An antibody Fv against a PqqD family protein

An arginine projecting from one of the target's helices was the most distinctive residue of this site, met by hydrophobic side chains from the antibody's heavy chain (HC) and acidic ones from its light chain (LC). The target was a PqqD family protein from Hyphomicrobiales, possibly a single domain of it.

Target: MDSAARIRQANNQVSCDLDEETVILHLENSLYYGTDRVGACIWEALRRPARIDDICAAVMERFEVDEDRCRADVAKFLDRLRAAGLLDVIA

Starting Fv: VH: QVQLQESGPGLVKPSETLSLTCAVSGYSGSIIFLGGWIRQPPGKGLEWIGSILGISITTYNPSLKSRVTISVDTSKNQFSLKLSSVTAADTAVYYCAGISLSSFSLKNWGQGTLVTVSS VL: QSVLTQPPSVSAAPGQKVTISCSGSSSLTDKDGVSWYQQLPGTAPKRLIYDNYLRSSGIPDRFSGSKSGTSATLGITGLQTGDEADYYCGTSDSSDIIVFGGGTKLEIK

Co-folded model of the target and the binder:
Amino acid sequence: MDSAARIRQANNQVSCDLDEETVILHLENSLYYGTDRVGACIWEALRRPARIDDICAAVMERFEVDEDRCRADVAKFLDRLRAAGLLDVIA
Amino acid sequence: QVQLQESGPGLVKPSETLSLTCAVSGYSGSIIFLGGWIRQPPGKGLEWIGSILGISITTYNPSLKSRVTISVDTSKNQFSLKLSSVTAADTAVYYCAGISLSSFSLKNWGQGTLVTVSS
Amino acid sequence: QSVLTQPPSVSAAPGQKVTISCSGSSSLTDKDGVSWYQQLPGTAPKRLIYDNYLRSSGIPDRFSGSKSGTSATLGITGLQTGDEADYYCGTSDSSDIIVFGGGTKLEIK
Repeated sequence: MDSAARIRQANNQVSCDLDEETVILHLENSLYYGTDRVGACIWEALRRPARIDDICAAVMERFEVDEDRCRADVAKFLDRLRAAGLLDVIA
Repeated sequence: QVQLQESGPGLVKPSETLSLTCAVSGYSGSIIFLGGWIRQPPGKGLEWIGSILGISITTYNPSLKSRVTISVDTSKNQFSLKLSSVTAADTAVYYCAGISLSSFSLKNWGQGTLVTVSS
Repeated sequence: QSVLTQPPSVSAAPGQKVTISCSGSSSLTDKDGVSWYQQLPGTAPKRLIYDNYLRSSGIPDRFSGSKSGTSATLGITGLQTGDEADYYCGTSDSSDIIVFGGGTKLEIK
């Protein structure tokens, strides 16, 4: 994904937080998706359009993780969100 | 808070189909996370059987793929395992588990149910 | 063939520390982080660690994880008799296939 791209939560879902984790309901397929605390942090950062660098900064403020691993983990989770239809990419 | 419970017959005859259901429940009702099935023969290690990653998206252990079907019933908050043509080698404790979308790890496990394949 | 290798057993005295190793190939361990599961006798596995380092909710900080190259390590300090269990590492590969190590029995002497 281009580092300049802005990305956000798709509109076709609702979500709630449970003990620093997030549960996401996809409104069209009725499937629930769960995350860990890091995934919940990434998901929260996507409430408004964000770049990958902004998401990584948010994760690194809350978790003890080096930048290279953070970027890899964020990119992986974003790919999974997109495959699940939970992500909008804004040019 | 999410609870998973396996159910199904504890005894299955050779050549028949093993069929298990995982019921998922939680604080605001029942919620299905991305789910998976894992088995453990008595005294042995864990073997992943397969995962459901979307309504029509499944991934199976290649060694079992020809015999396994995993499906979801969102109206009942359940997902199921069918393993066909069983033999004594399929005797194991069967676990269902929730899969984290972010880490792809097995964050919530059921209690497990022993299935014995015997004539 | 995707394999995660763990020692079959480790032992230590109460109050001491132990490490458990988990080795795999780069193609297996480089995509997803390594997770660790504790299985107490007669019970279901419980996730301790995910993404190499992060503790699951409610897991005390005497459990820790690390990864160097293709090798991951679970560390347990302040060992208690209740820590006697089987420990499994796990990860997923590029095809979303989940692989477990063979398990390590921790004996508390």

Numbering runs sequentially along each chain, and binder residues are marked HC or LC. The arginine was target R80. Nearby lay a target strand, S30 to G34, leading into a loop that carried D36. Each mutant was compared with the parent, the best design up to that point. All structures and binding effects here were computed, and none was measured.

HC L101W enlarged a CDR-H3 leucine that lay against target Y33, F77 and R80 and shared a backbone hydrogen bond with G34. The mutant's predicted grip on the target loosened. No reliable bound structure emerged, but an indole was probably too bulky for the space between strand and helix.

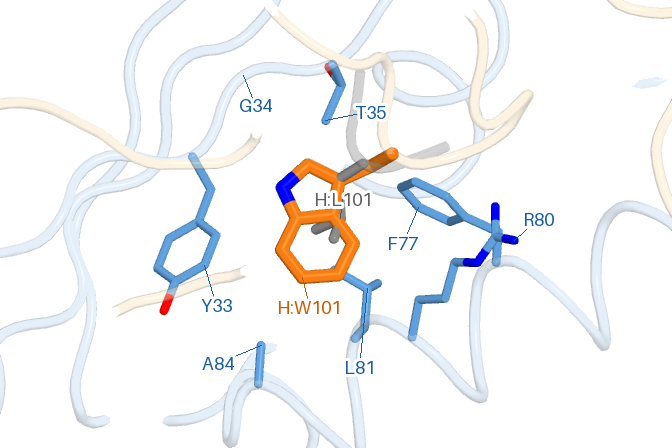
HC L101W near target Y33, G34, F77 and R80, with the old side chain gray, the new one orange and target residues blue. Each close-up shows one of several predicted models, with close polar atoms joined by dashes; only those that persist from model to model count as bonds in the text.

LC Y50W replaced a framework tyrosine resting on target D36. It was a predicted loss for binding. The complex could not be modelled with confidence, so I can only suggest that the wider ring fitted poorly against the target loop.

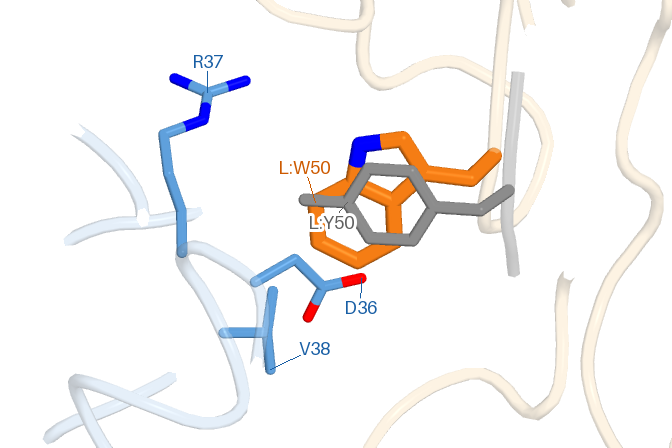
LC Y50W with target D36, R37 and V38.

HC L53Y changed a CDR-H2 leucine that only grazed target L31 and Y33. For computed binding, the result was parity with the parent, which was retained. The tyrosine brushed R80 instead, apparently exchanging one marginal contact for another.

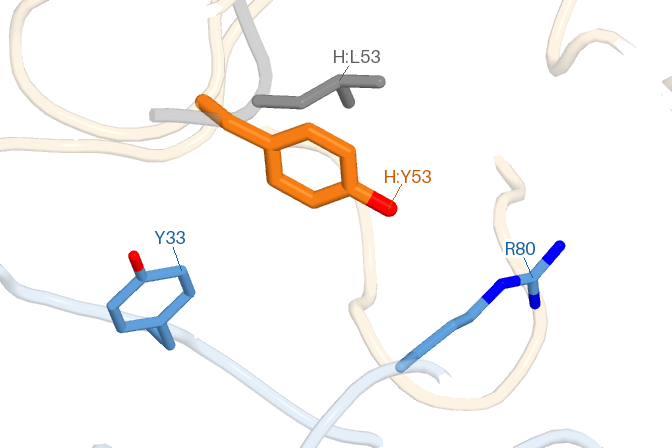
HC L53Y with target Y33 and R80.

HC S30N altered a CDR-H1 serine with no persistent target contact. Its predicted effect on binding was favorable, and this mutant became the parent. The asparagine made no lasting contact either, although HC L34 now reached target L31. An indirect effect on the loop's conformation is plausible, but the contacts did not establish it.

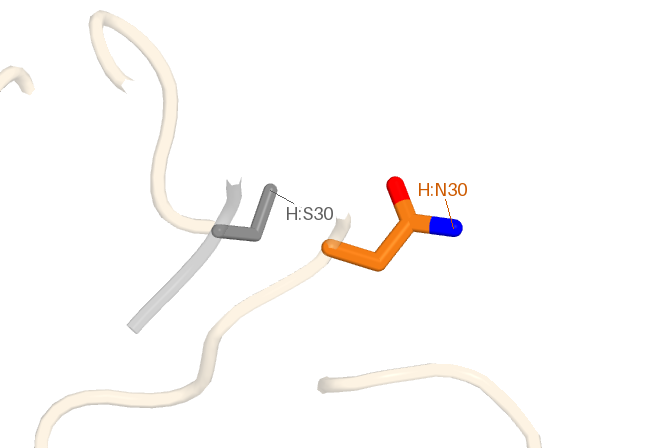
HC S30N, with the old binder laid onto the new pose and no target residue close enough to draw.

LC I97N put a polar amide in place of a CDR-L3 isoleucine that stood clear of the target. With it installed, the Fv was predicted to be an inferior binder. The asparagine also stayed clear. Elsewhere, HC I55 gained contact with target L31, while LC Y53 lost its hydrogen bond to the target E64 backbone. The isoleucine may have supported the antibody's own loops.

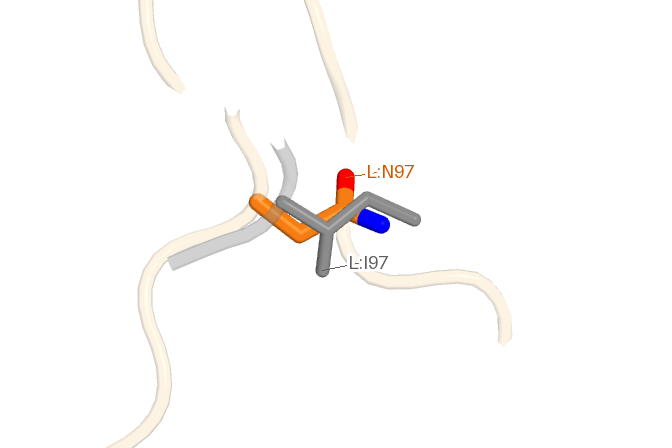
LC I97N, with no target residue close enough to draw.

HC I55L moved the branch point of a CDR-H2 side chain that leaned on target N29. The modelled grip was thereby loosened. Leucine kept N29 and added target L31, but HC L34 lost its own contact with L31. Hydrogen bonds from HC S100 to the target D36 backbone and from the LC K31 backbone to target K76 also disappeared. The leucine seemed to win its extra contact by unsettling others.

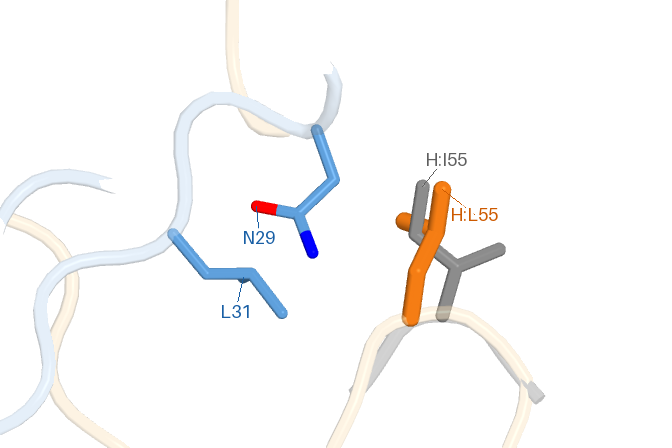
HC I55L with target N29 and L31.

HC F33T substituted a small, polar, beta-branched residue for a CDR-H1 phenylalanine touching target V23 and Y32. The predicted grip loosened sharply. With no trustworthy model of the complex, the cost of removing the ring could not be separated from that of introducing threonine.

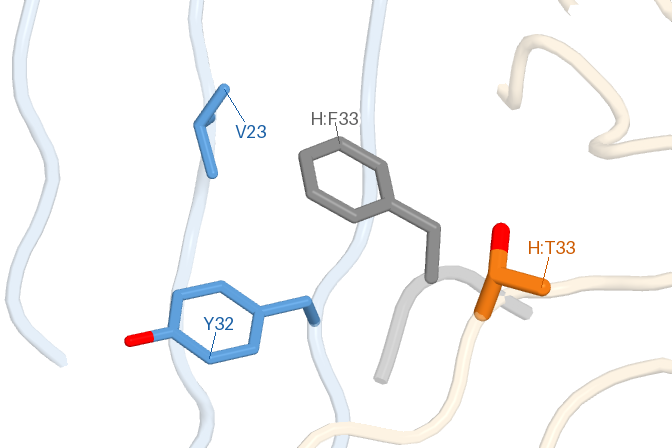
HC F33T with target V23 and Y32.

LC K31D reversed the charge of a CDR-L1 lysine whose backbone hydrogen-bonded to target K76, and which had sat near R80 in the starting design. It was a predicted gain for binding and joined HC S30N in the parent. The aspartate only skimmed target R69 and K76. Elsewhere, HC K107 gained a salt bridge with target D36 and LC Y50 a hydrogen bond to the target R37 backbone, though LC K67 came near the like charge of R69. An acid probably suited this basic surface better than a lysine, even without forming a salt bridge itself.

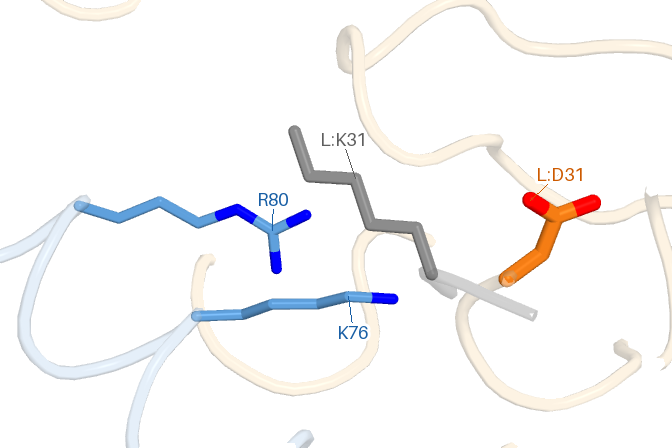
LC K31D with target K76 and R80.

LC Y53K replaced a CDR-L2 tyrosine that lay along target E64 and hydrogen-bonded to its backbone. In predicted binding, the result was a loss relative to the parent. Lysine preserved the hydrogen bond but lost the packing, and formed no salt bridge with the glutamate. The ring's flat surface was apparently worth more here than an opposite charge.

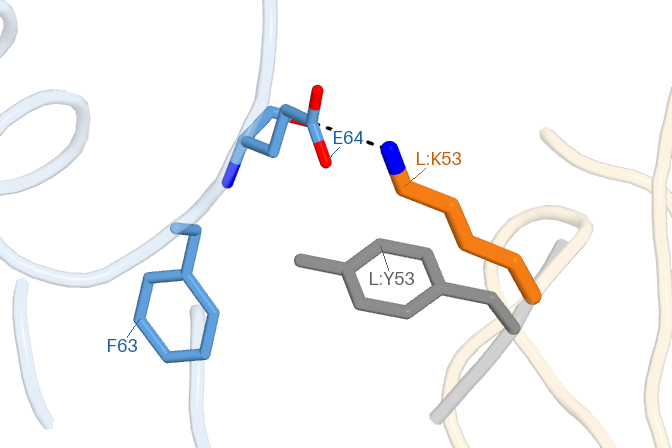
LC Y53K with target F63 and E64.

LC D96H exchanged a CDR-L3 aspartate, salt-bridged to target R80, for histidine. The computed effect on binding was severely detrimental. No dependable bound arrangement was found. A largely neutral imidazole cannot replace a carboxylate opposite arginine, so loss of the charge pair is the likely cause.

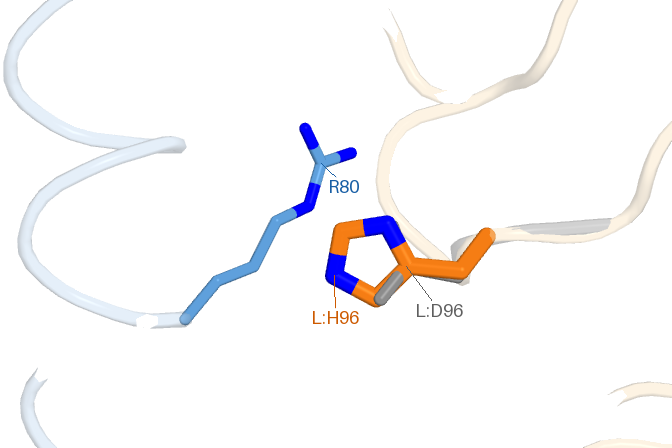
LC D96H with target R80, the mutant laid onto the earlier design's pose.

HC S100N lengthened a CDR-H3 serine that touched target T35 and hydrogen-bonded to both the backbone and side chain of D36. The Fv was then expected to be a poorer binder. Asparagine kept those interactions, bonded to the T35 backbone and pressed against D36. However, HC K107 lost its own bond to that backbone and its salt bridge with D36, and LC K67 left the vicinity of target R69. The amide probably displaced HC K107, a useful neighbor that serine had left room for.

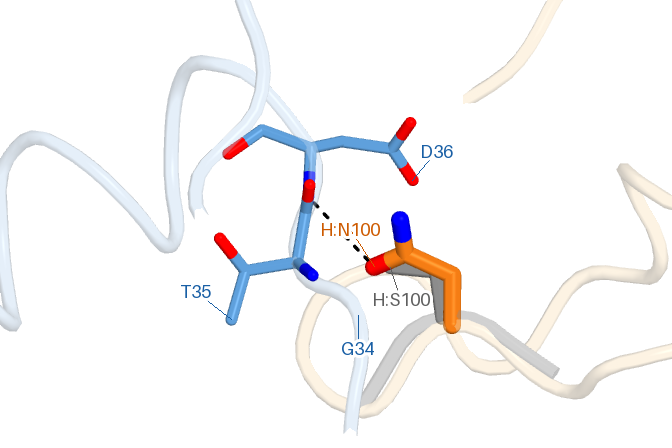
HC S100N with target G34, T35 and D36.

HC L101I swapped an isomer for the leucine that, in this parent, contacted target Y33 and F77 and made hydrogen bonds through its backbone to G34 and R80. The predicted grip was greatly weakened. Isoleucine kept Y33 and G34, but lost F77 and met R80 by packing alone. HC S102 gained contacts with target T35 and D36, and HC I55 with N29, while HC S100 lost its hold on T35 and the D36 backbone, and HC L34 on L31. Taken with the tryptophan, this suggested that the pocket required leucine's particular shape as well as its hydrophobicity.

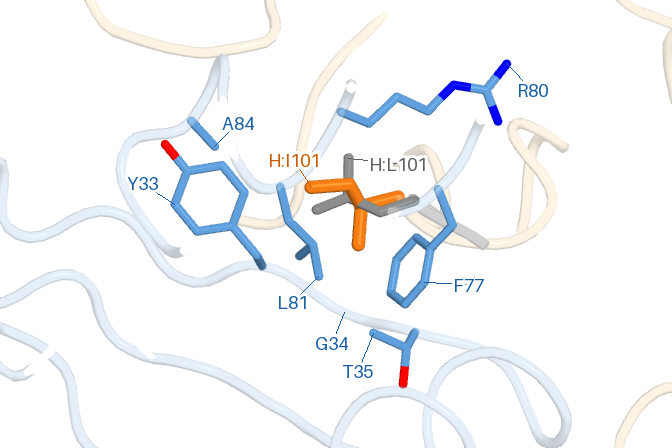
HC L101I with target Y33, G34, F77, R80 and L81.

HC I32W enlarged a CDR-H1 isoleucine that touched target L31 and paired its backbone with those of S30 and Y32. The mutant's modelled hold on the target slackened. Tryptophan lay against G34 without that pairing, and the loop shifted: HC I31 took over the backbone bond to Y32, HC N30 replaced HC I31 and F33 against its side chain, and HC F33 replaced HC L34 on target L31. The large ring likely forced a less favorable alignment along the strand.

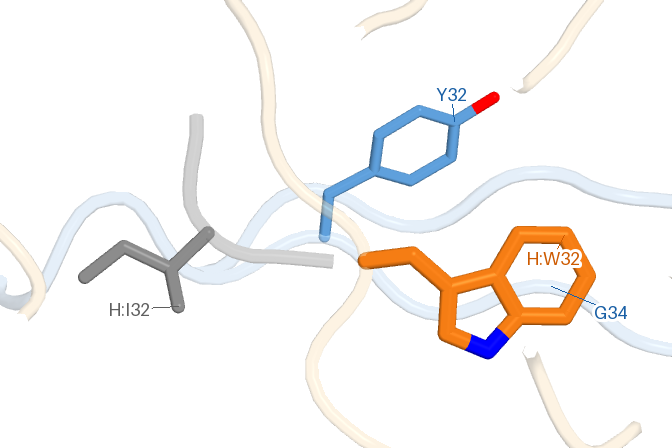
HC I32W with target Y32 and G34, the old binder laid onto the new pose.

HC F33G removed the side chain of the phenylalanine, which now rested on target Y32. It was a large predicted gain for binding and entered the parent alongside HC S30N and LC K31D. The glycine formed a backbone hydrogen bond with Y32, a bond that HC I32 gave up. HC I31 moved off Y32 to take over target L31 from HC I32 and bond with the target S30 backbone, and HC V2 settled against Y32. Glycine's flexibility and small size probably let CDR-H1 pair with the strand in a better register. The ring was thus dispensable, and threonine may have fared badly because its branched side chain denied the loop this freedom.

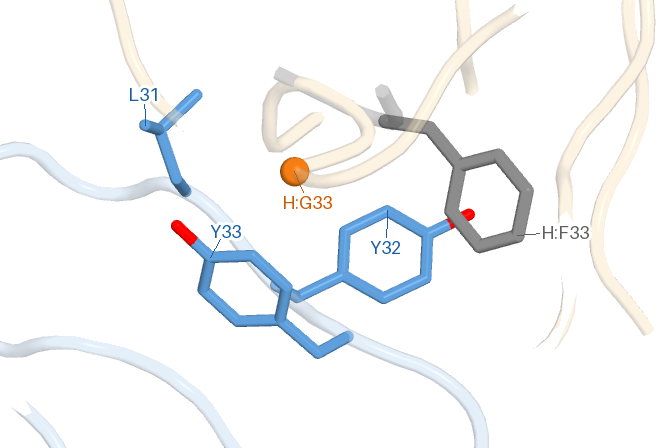
HC F33G with target L31, Y32 and Y33, the old binder laid onto the new pose.

LC S57H changed a CDR-L2 serine hydrogen-bonded to target D19. Computed binding came out level with the parent, and the mutation was not kept. Histidine rested against D19, its packing seemingly making up for the lost hydrogen bond.

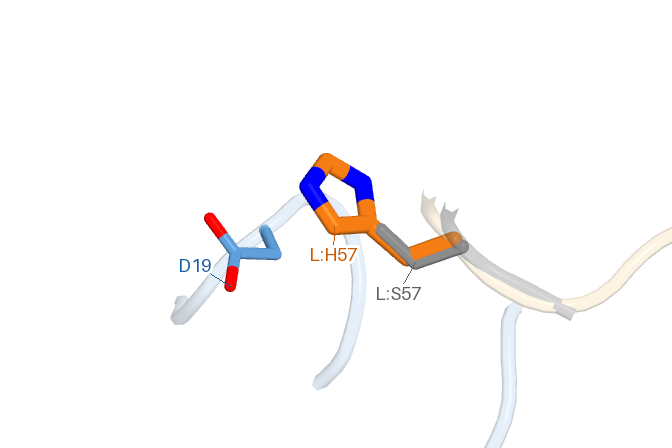
LC S57H with target D19.

LC Y50I replaced the framework tyrosine, which by now covered target D36 and hydrogen-bonded to the backbone and side chain of R37. The predicted effect was neutral, so the tyrosine stayed. Isoleucine retained the D36 contact alone, implying that the bonds to R37 contributed little overall. The position appeared to tolerate a smaller residue better than the larger tryptophan, although the two were tried in different parents.

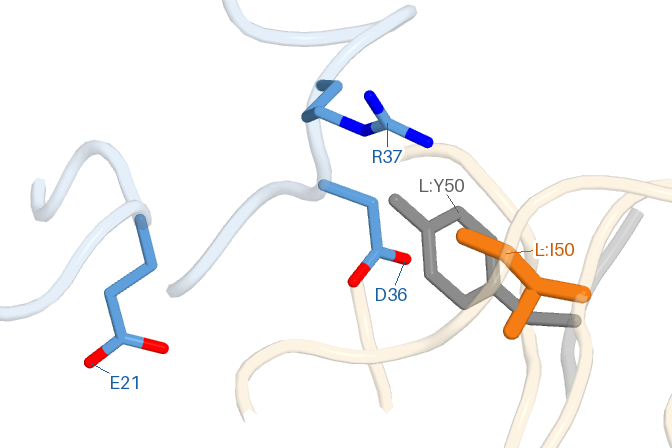
LC Y50I with target E21, D36 and R37.

HC I99D introduced a charge at a CDR-H3 isoleucine that barely reached target G34. With it in place, the Fv was predicted to be a far inferior binder. The aspartate had no stable target contact, HC L53 lost target Y33, and HC F104 gained K76. These changes hardly explained so large a loss, and the isoleucine may have been a hydrophobic support for CDR-H3.

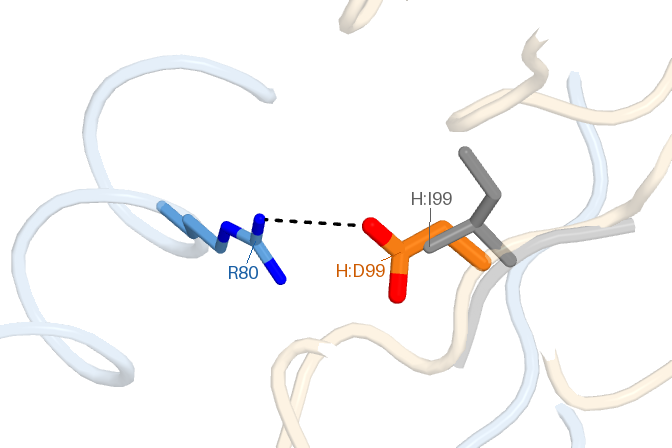
HC I99D with target R80.

The best design overall carried HC S30N/F33G and LC K31D. It was predicted to bind far better than the starting Fv, and its interface was modelled with confidence.

Best design: VH: QVQLQESGPGLVKPSETLSLTCAVSGYSGNIIGLGGWIRQPPGKGLEWIGSILGISITTYNPSLKSRVTISVDTSKNQFSLKLSSVTAADTAVYYCAGISLSSFSLKNWGQGTLVTVSS VL: QSVLTQPPSVSAAPGQKVTISCSGSSSLTDDDGVSWYQQLPGTAPKRLIYDNYLRSSGIPDRFSGSKSGTSATLGITGLQTGDEADYYCGTSDSSDIIVFGGGTKLEIK

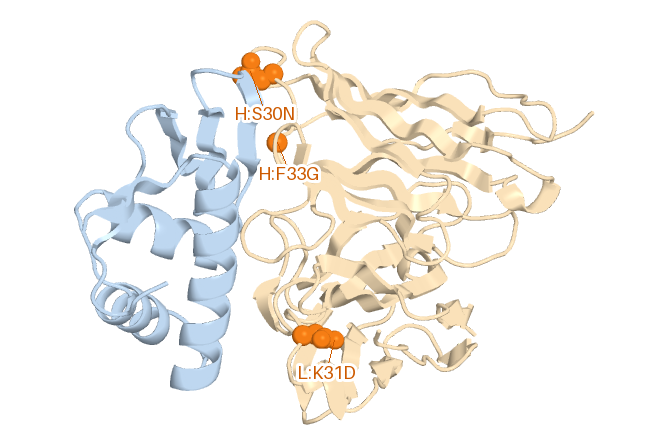
The whole final complex, with the target pale blue, the binder pale orange and side chains that differ from the start as orange spheres.

The predictions favored a binder that paired its backbone with the target strand, using HC I31 and G33 along S30 to Y32 and HC L101 at G34. That called for glycine at HC 33, with asparagine preferred to serine at HC 30 and isoleucine to tryptophan at HC 32. HC 101 needed leucine in the pocket formed by target Y33, F77, R80 and L81.

The basic helix favored acids, with LC D96 opposite R80, LC D32 bridging K76 and R80, and aspartate nearby at LC 31. Target D36 was held by HC S100, S102 and S103 and by LC R47, and the small serine at HC 100 seemed to leave HC K107 room to reach the same loop. Tyrosine suited LC 53 beside target E64, while HC 53, LC 50 and LC 57 each tolerated a substitution.

The predictions argued against extra bulk at HC 32, HC 100, HC 101 and LC 50, threonine at HC 33, and loss of the acid at LC 96. They also warned against swapping leucine and isoleucine at HC 55 or HC 101, and against making HC I99 or LC I97 polar, however little those two touched the target.